User: The target is the ubiquitin-like domain of Protein DDI1 homolog 2 from Xenopus tropicalis, and the binder is an antibody Fv.

Target sequence: MLITVYCVRRDLSEVTFSLEVDGDFELENFRALCELESGIPASETLIVYAERPLTNNQRSLASYGLKDGDVVILRQRETPE

Starting Fv: VH: QVQLVQSGAEVKKPGSSVKVSCKASGGIYISPISSWVRQAPGQGLEWMGWINLVYGKTNYAQKFQGRVIITADESSNTAYMELNSLKSEDTAVYYCAKKLLIQIPVGGRRQWELTEIWGQGTMVTVSS VL: DIVLTQTPLSLPVSLGDQASISCRSSQSLLDSDGENRLHWYLQKPGQSPKLLIYKASNRESGVPDRFSGSGSGTDFTLKISRVEAEDLGVYFCSQRSSGEIGTFGAGTKLELK

This is the structural model for those sequences.
Amino acid sequence: MLITVYCVRRDLSEVTFSLEVDGDFELENFRALCELESGIPASETLIVYAERPLTNNQRSLASYGLKDGDVVILRQRETPE
Amino acid sequence: QVQLVQSGAEVKKPGSSVKVSCKASGGIYISPISSWVRQAPGQGLEWMGWINLVYGKTNYAQKFQGRVIITADESSNTAYMELNSLKSEDTAVYYCAKKLLIQIPVGGRRQWELTEIWGQGTMVTVSS
Amino acid sequence: DIVLTQTPLSLPVSLGDQASISCRSSQSLLDSDGENRLHWYLQKPGQSPKLLIYKASNRESGVPDRFSGSGSGTDFTLKISRVEAEDLGVYFCSQRSSGEIGTFGAGTKLELK
Repeated sequence: MLITVYCVRRDLSEVTFSLEVDGDFELENFRALCELESGIPASETLIVYAERPLTNNQRSLASYGLKDGDVVILRQRETPE
Repeated sequence: QVQLVQSGAEVKKPGSSVKVSCKASGGIYISPISSWVRQAPGQGLEWMGWINLVYGKTNYAQKFQGRVIITADESSNTAYMELNSLKSEDTAVYYCAKKLLIQIPVGGRRQWELTEIWGQGTMVTVSS
Repeated sequence: DIVLTQTPLSLPVSLGDQASISCRSSQSLLDSDGENRLHWYLQKPGQSPKLLIYKASNRESGVPDRFSGSGSGTDFTLKISRVEAEDLGVYFCSQRSSGEIGTFGAGTKLELK
């Protein structure tokens, strides 16, 4: 499936990148790809699909309902002081 | 179809304030960042500042620091620009701008691309 | 502030001409990611500005391929291979580094002879 990742950072930075992945890809592996493309550490990635955060790293992308041509929003988690 | 609709024209006296609204409507993937630009009659464009709603961050051009306040209301998809202590040289058209995702065909597949849209502009006239 | 100097300020053309507009920056616009943070806008009479070219050379969606951008560092050029009536208006270059406000050039008016 081809997924568009819309990345918004703390500054004015807004970017998109596309990932070709299998639907059986686990969320953990997807976070690693997002880190490679965005520079956001995988542990600090906040991934939102259909207005819901994706939180279980062992679930597949297809199990969250991701399909070819879908968009996910990538943000960096707020870090406590 | 996504549009940025700004509030109507205003006529103001020197020393007063103006608050221009910019409502984004339509679309699913509208940027949380709003930018503001002005253009005095017959003049060029000036960036004024921006807000990033995700992180509650603002930044203002030095020229407007202390006189401009940019805010936004996430629930209504509306950004605001307030300019205080108005002077005659603040007479201008004020624009908002945002990015959004548009769908593009790539080999018959659904893909998305960032594009930039601007509001229609709001004329603010400051005259004594 | 980064100053952008556009030349010429007025560019009279006939339809079908090639047009070339220059933008020179007081500082390099080449960022650490290898991209130039220089953009081109067209403002047609009575309209809002419209982004044409982003990051020096990338056409915005829906922009005809007769528009091309080139350059790096401090010197940038917008070219129109064959001017059409819908291309008339004022062209602005702009710079916006991440997290900064940005600036515009003074504009170049593309107009009929």

What is the site like?

Model: It is a face of beta strands and adjoining loops. On the target, Leu2, Tyr6, Val8 and Val71 offer hydrophobic surface among charged residues such as Glu14, Glu20, Asp68 and Arg75. Numbering runs sequentially along each chain, including VH and VL. All structures and effects here come from computation, not experiment.

User: With the starting design as parent, what does VH leucine 114 to proline do?

Model: Predicted binding is essentially unchanged, so the parent stays. In CDR-H3, Leu114 lies against target Tyr6, Glu14, Val15 and Thr16, while proline keeps only Thr16. Contacts also shift in CDR-H1 and CDR-H2, and the gains may offset the losses.

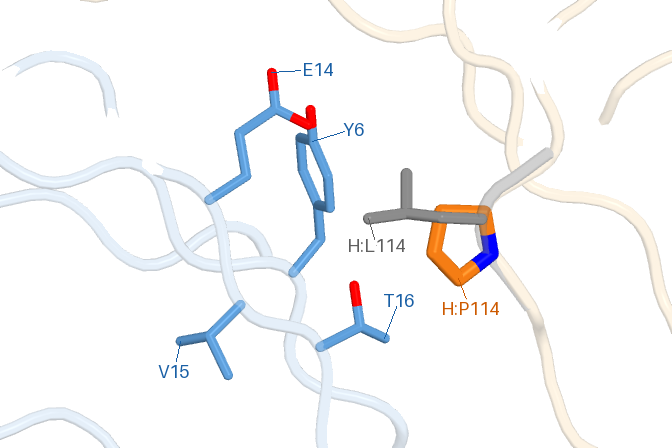
VH leucine 114 to proline beside target Tyr6, Glu14, Val15 and Thr16, with the old side chain gray, the new one orange and the target blue. Throughout, dashed lines are the polar contacts of just the one model drawn; the text counts only contacts that most of the models share.

User: And VH valine 54 to proline with VH arginine 110 to glycine?

Model: This variant is predicted to bind worse. Position 54 in CDR-H2 still meets target Arg75, but Gly110 in CDR-H3 only grazes target Gly69, where the arginine rested. VH Leu114 also loses target Val15 and Thr16. Both swaps alter backbone flexibility, and their effects cannot be separated.

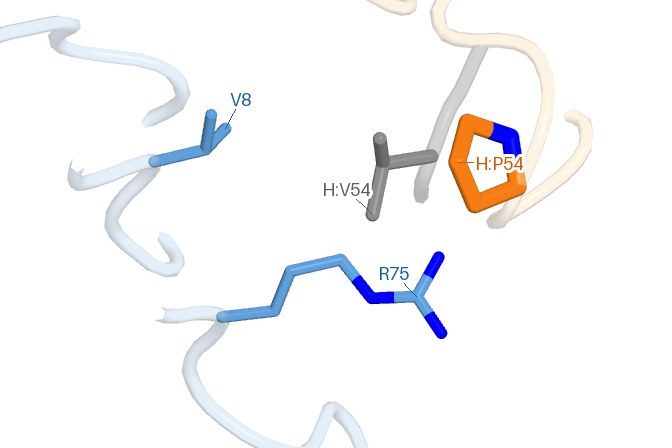
VH valine 54 to proline, with target Val8 and Arg75.

User: What about VH serine 31 to arginine with VH glutamine 111 to serine?

Model: Predicted binding is sharply reduced. In the parent, Ser31 in CDR-H1 hydrogen-bonds to target Tyr6 and Glu14, and Gln111 in CDR-H3 touches target Leu2. The variant has no reliable modelled placement, so its contacts are unknown. Arginine could crowd the site or serine could be too short, but both are guesses.

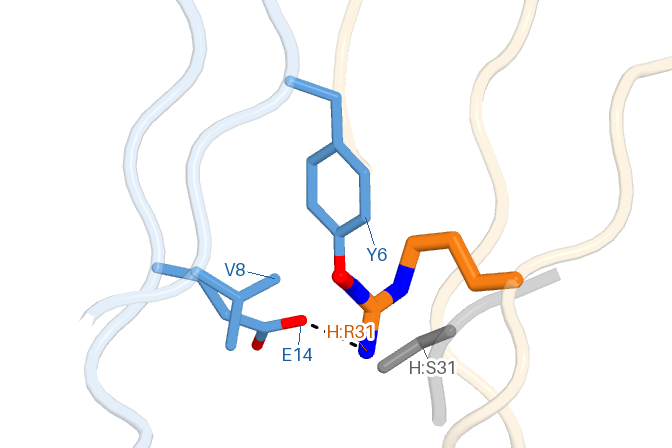
VH serine 31 to arginine, with target Tyr6, Val8 and Glu14.

User: How does VH proline 105 to isoleucine fare?

Model: It is predicted to bind better and becomes the parent. Neither residue at this CDR-H3 position contacts the target consistently, but VH Trp112 gains a backbone hydrogen bond to target Thr4. Removing proline's constraint may let the loop settle more closely against that strand.

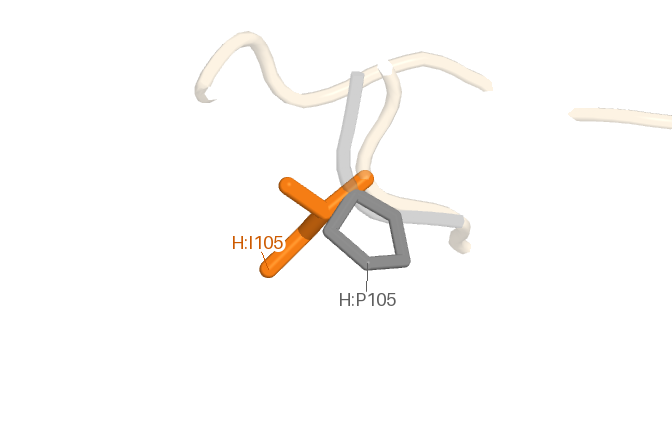
VH proline 105 to isoleucine, with no target residue close enough to draw.

User: What happens with VH tyrosine 55 to leucine?

Model: Predicted binding is reduced. Tyr55 in CDR-H2 hydrogen-bonds to the backbone of target Val8 and Gln76 and lies along Val8, Arg9, Arg10 and Leu12. Leucine touches target Val8, Leu12 and Arg75, but its side chain cannot hydrogen-bond. That loss probably outweighs gains elsewhere, including a salt bridge from VH Lys99 to target Glu14.

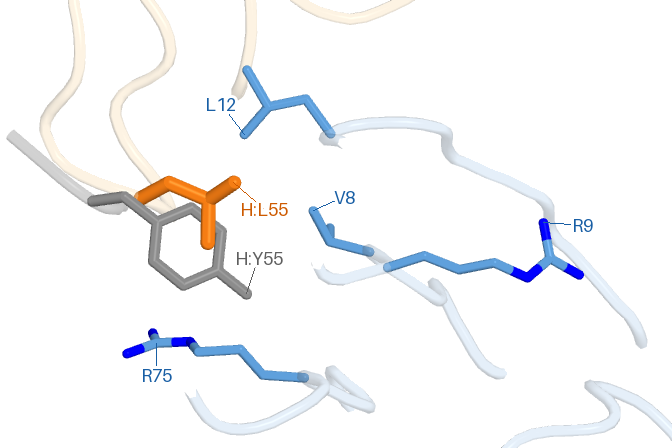
VH tyrosine 55 to leucine, with the old binder laid onto the new pose near target Val8, Arg9, Leu12 and Arg75.

User: Suppose VH serine 34 to threonine comes with VH leucine 114 to proline?

Model: The pair is predicted to bind much worse. Proline again keeps target Thr16 and gives up Tyr6 and Glu14. Position 34 in CDR-H1 has no lasting target contact either way, so the contacts do not explain so large a drop. Threonine's extra methyl might disturb the loop's support, though it is not tested alone.

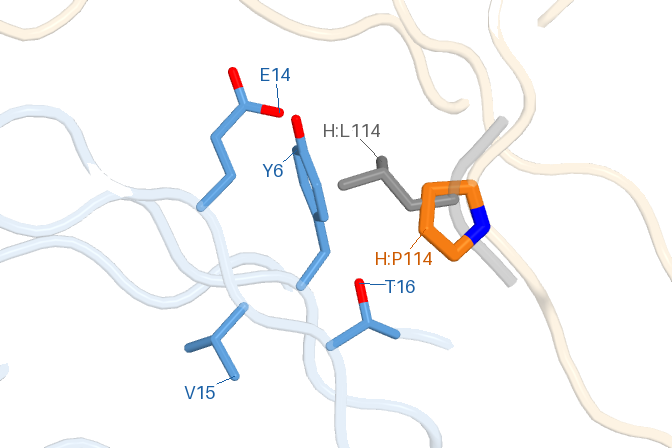
VH leucine 114 to proline, with target Tyr6, Glu14, Val15 and Thr16.

User: And VH leucine 114 to arginine?

Model: Here predicted binding is reduced. Arginine forms a salt bridge with target Glu14, as does VH Lys99, but leucine's contacts with target Tyr6 and Thr16 disappear. VH Ser31 also loses its hydrogen bond to that glutamate. A long, charged side chain seems to suit this spot less well than a compact, nonpolar one.

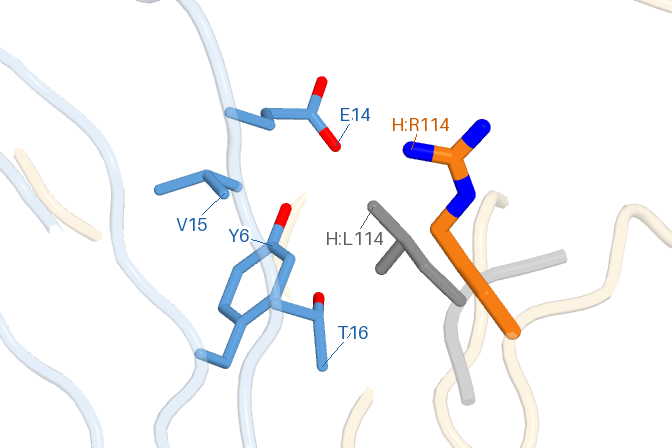
VH leucine 114 to arginine, with target Tyr6, Glu14, Val15 and Thr16.

User: What does VH tyrosine 29 to tryptophan do?

Model: The variant is predicted to bind worse. Tyr29 in CDR-H1 rests against target Val71 and Ile73. Tryptophan keeps Ile73 but trades Val71 for target Tyr6, suggesting that the larger ring fits this hydrophobic patch less well.

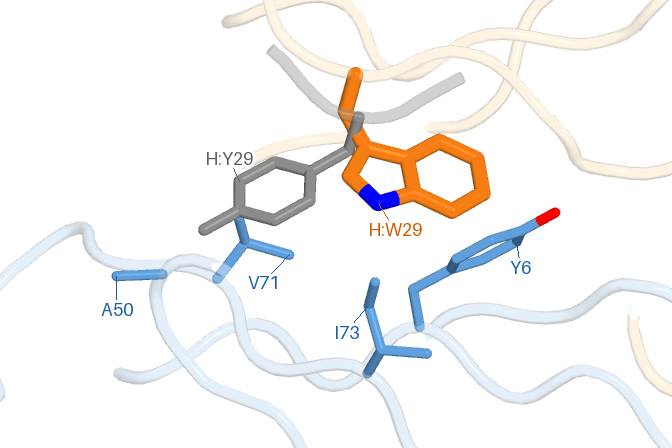
VH tyrosine 29 to tryptophan, with target Tyr6, Ala50, Val71 and Ile73.

User: How about VH leucine 114 to proline with VL glutamate 35 to lysine?

Model: Predicted binding is reduced. Proline retains only target Thr16, and target Glu14 gains a salt bridge to VH Lys99 while losing its hydrogen bond to VH Ser31. VL position 35, in CDR-L1, makes no persistent target contact with either charge. Any effect it has is probably indirect, and the loss cannot be assigned to one swap.

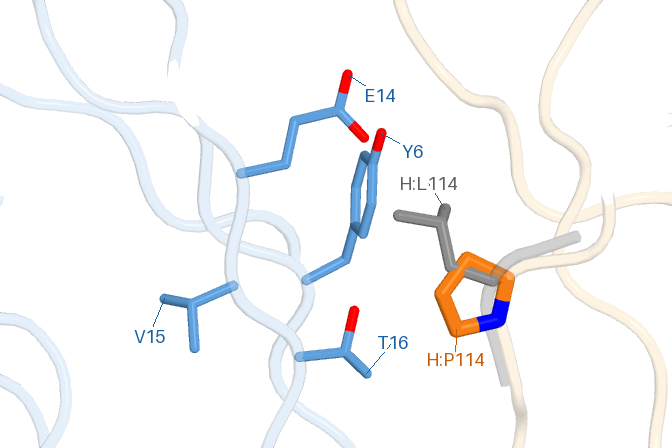
VH leucine 114 to proline, shown against target Tyr6, Glu14, Val15 and Thr16.

User: What of VH tyrosine 55 to phenylalanine with VH leucine 114 to tyrosine?

Model: Together they are predicted to bind worse. Phe55 covers much of the same surface but lacks the hydroxyl, and the hydrogen bonds to the backbone of target Val8 and Gln76 vanish. Tyr114 touches target Tyr6 and hydrogen-bonds to Glu14, but loses Thr16, while VH Ser31 loses its own bonds to target Tyr6 and Glu14. The result echoes Leu55, although either swap could be responsible.

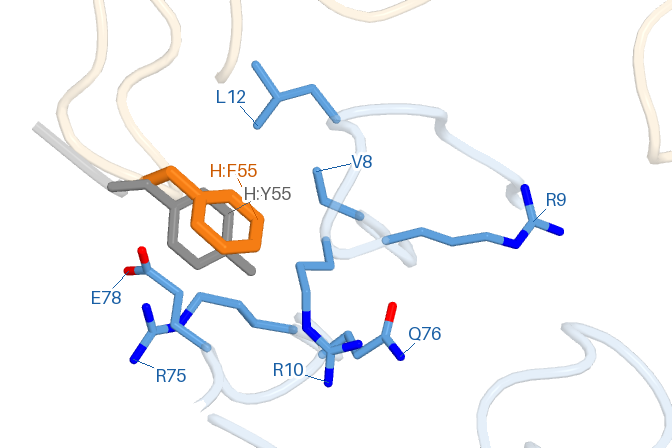
VH tyrosine 55 to phenylalanine, with the old binder laid onto the new pose near target Val8, Arg9, Arg10, Arg75 and Gln76.

User: And VH isoleucine 33 to leucine with VH valine 54 to alanine?

Model: Predicted binding is improved, and both swaps pass into the new parent. Leu33 in CDR-H1 only brushes target Glu14, which isoleucine lay against. Ala54 keeps target Arg75 and adds Val8. A smaller side chain may let CDR-H2 sit closer, or the charged glutamate may benefit from less hydrophobic cover, but neither swap is isolated.

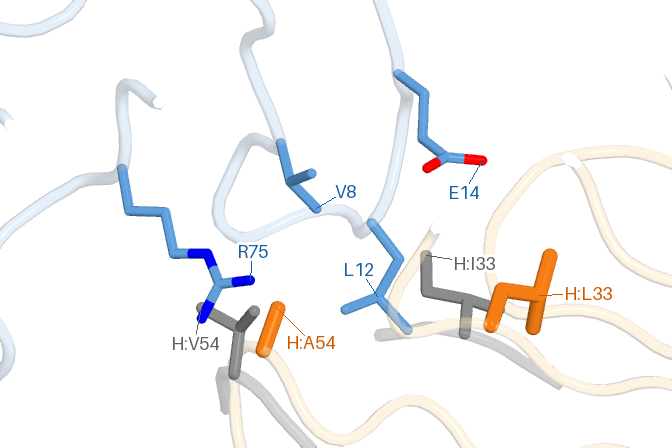
VH valine 54 to alanine and isoleucine 33 to leucine, with target Val8, Leu12, Glu14 and Arg75.

User: What happens with VH arginine 109 to phenylalanine?

Model: Predicted binding is greatly reduced. Arg109 in CDR-H3 lies against target Leu2 and forms salt bridges with Glu20 and Asp68. Phenylalanine holds none of these, and neighbouring VH Arg110 loses its hold on target Gly69 and Asp70. The positive charge appears to anchor this stretch of loop to an acidic patch.

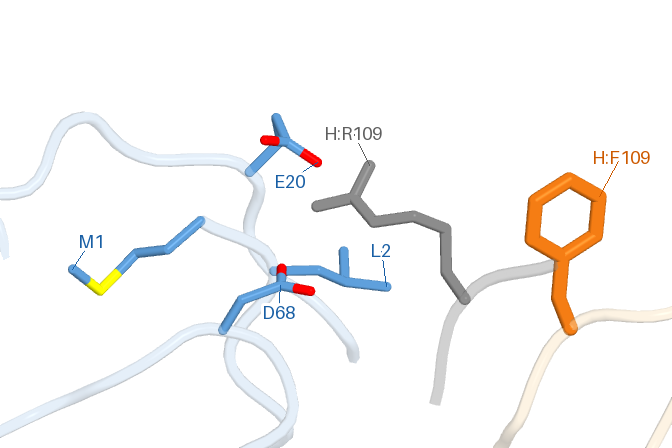
VH arginine 109 to phenylalanine, with target Met1, Leu2, Glu20 and Asp68.

User: How does VH proline 32 to valine turn out?

Model: This variant is predicted to bind better and becomes the parent. The CDR-H1 residue shifts its contact from target Val8 to Tyr6. VH Tyr55 gains hydrogen bonds to the backbone of target Arg9 and Arg10, and VH Lys57 pairs with target Glu78. VH Ser31 loses its hydrogen bonds and VH Tyr29 leaves target Val71, so a less constrained CDR-H1 may be giving up some contacts for a better seating of CDR-H2.

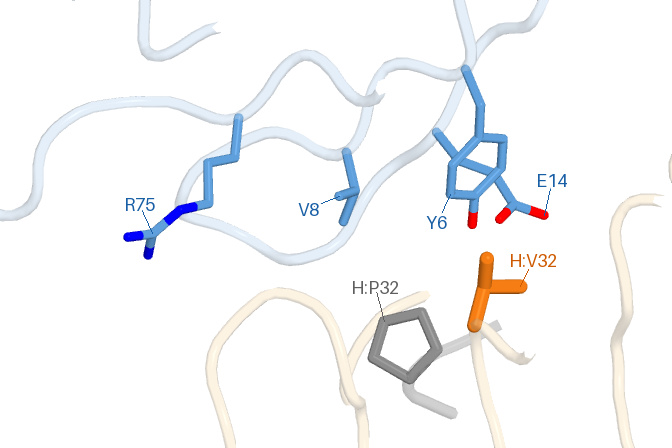
VH proline 32 to valine, with target Tyr6, Val8, Glu14 and Arg75.

User: What about VH alanine 54 to valine with VH leucine 114 to proline?

Model: Predicted binding is improved, and the pair is carried forward. In this parent, Ala54 only skims target Val8 and Arg75. The restored valine sits against both, reaches Ile73 and makes a backbone hydrogen bond to Arg75. Leu114 by now touches only target Tyr6, whereas proline meets Tyr6 and Thr16. Either swap may contribute, and the earlier changes in CDR-H1 may have altered what fits here.

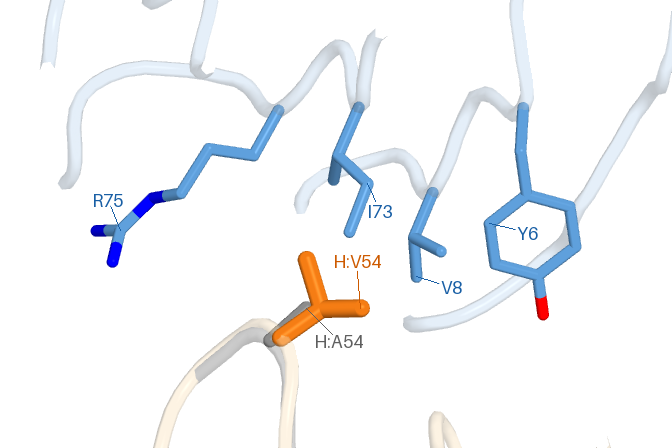
VH alanine 54 to valine, with target Tyr6, Val8, Ile73 and Arg75.

User: And VL serine 98 to aspartate?

Model: Predicted binding is about the same, so the parent is kept. Ser98 in CDR-L3 touches target Ser13, and aspartate adds Leu12. The new charge finds no salt-bridge partner, which may be why the extra contact brings no clear benefit.

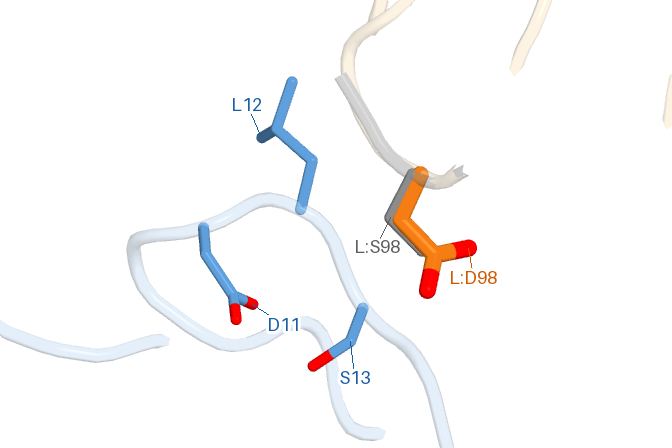
VL serine 98 to aspartate, with target Asp11, Leu12 and Ser13.

User: What does VH isoleucine 28 to threonine with VH lysine 99 to proline do?

Model: The variant is predicted to bind far worse. Position 28 in CDR-H1 has no stable target contact before or after. Lys99 in CDR-H3 forms a salt bridge with target Glu14, whereas proline merely grazes Tyr6. Further away, VH Val54 loses target Ile73, VH Lys57 loses target Glu78 and VH Arg110 loses target Gly69. Losing the charge and stiffening the loop's base is a plausible cause, though the swaps are not separated.

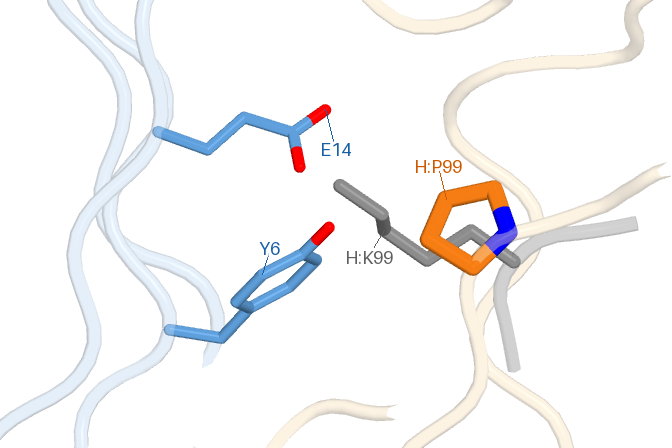
VH lysine 99 to proline, with target Tyr6 and Glu14.

User: Which design is best overall?

Model: It is the parent carrying VH Val32, Leu33, Ile105 and Pro114, with VH Val54 back as it began. It is predicted to bind far better than the start, and its interface is modelled with confidence.

Final Fv: VH: QVQLVQSGAEVKKPGSSVKVSCKASGGIYISVLSSWVRQAPGQGLEWMGWINLVYGKTNYAQKFQGRVIITADESSNTAYMELNSLKSEDTAVYYCAKKLLIQIIVGGRRQWEPTEIWGQGTMVTVSS VL: DIVLTQTPLSLPVSLGDQASISCRSSQSLLDSDGENRLHWYLQKPGQSPKLLIYKASNRESGVPDRFSGSGSGTDFTLKISRVEAEDLGVYFCSQRSSGEIGTFGAGTKLELK

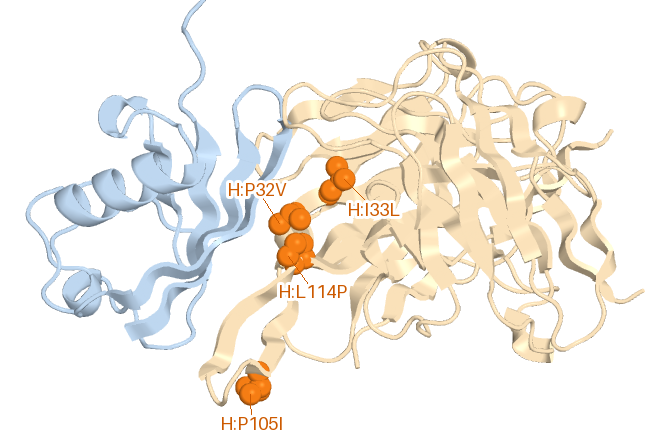
The whole final complex, with the target pale blue, the binder pale orange and the side chains that differ from the start as orange spheres.

User: So what does this target want from a binder?

Model: The predictions favor an interface carried mainly by VH. They call for positive side chains facing the target's acidic residues, most clearly VH Arg109 at target Glu20 and Asp68, and probably VH Lys99 at target Glu14. They also favor tyrosine at VH 55, whose ring and hydroxyl together suit the target surface around Val8 and Gln76.

Compact nonpolar residues at VH 32, 54 and 114 fit against target Tyr6, Val8, Ile73 and Thr16, while VH Trp112 lies across target Thr4 and Val71. Proline depends on its setting: the predictions favor replacing it at VH 32 and 105, and it joins an improvement at VH 114 only in a later parent, alongside valine at VH 54.

They argue against phenylalanine at VH 109, leucine at VH 55, tryptophan at VH 29 and arginine at VH 114, where even a new salt bridge does not make up for the predicted loss of fit.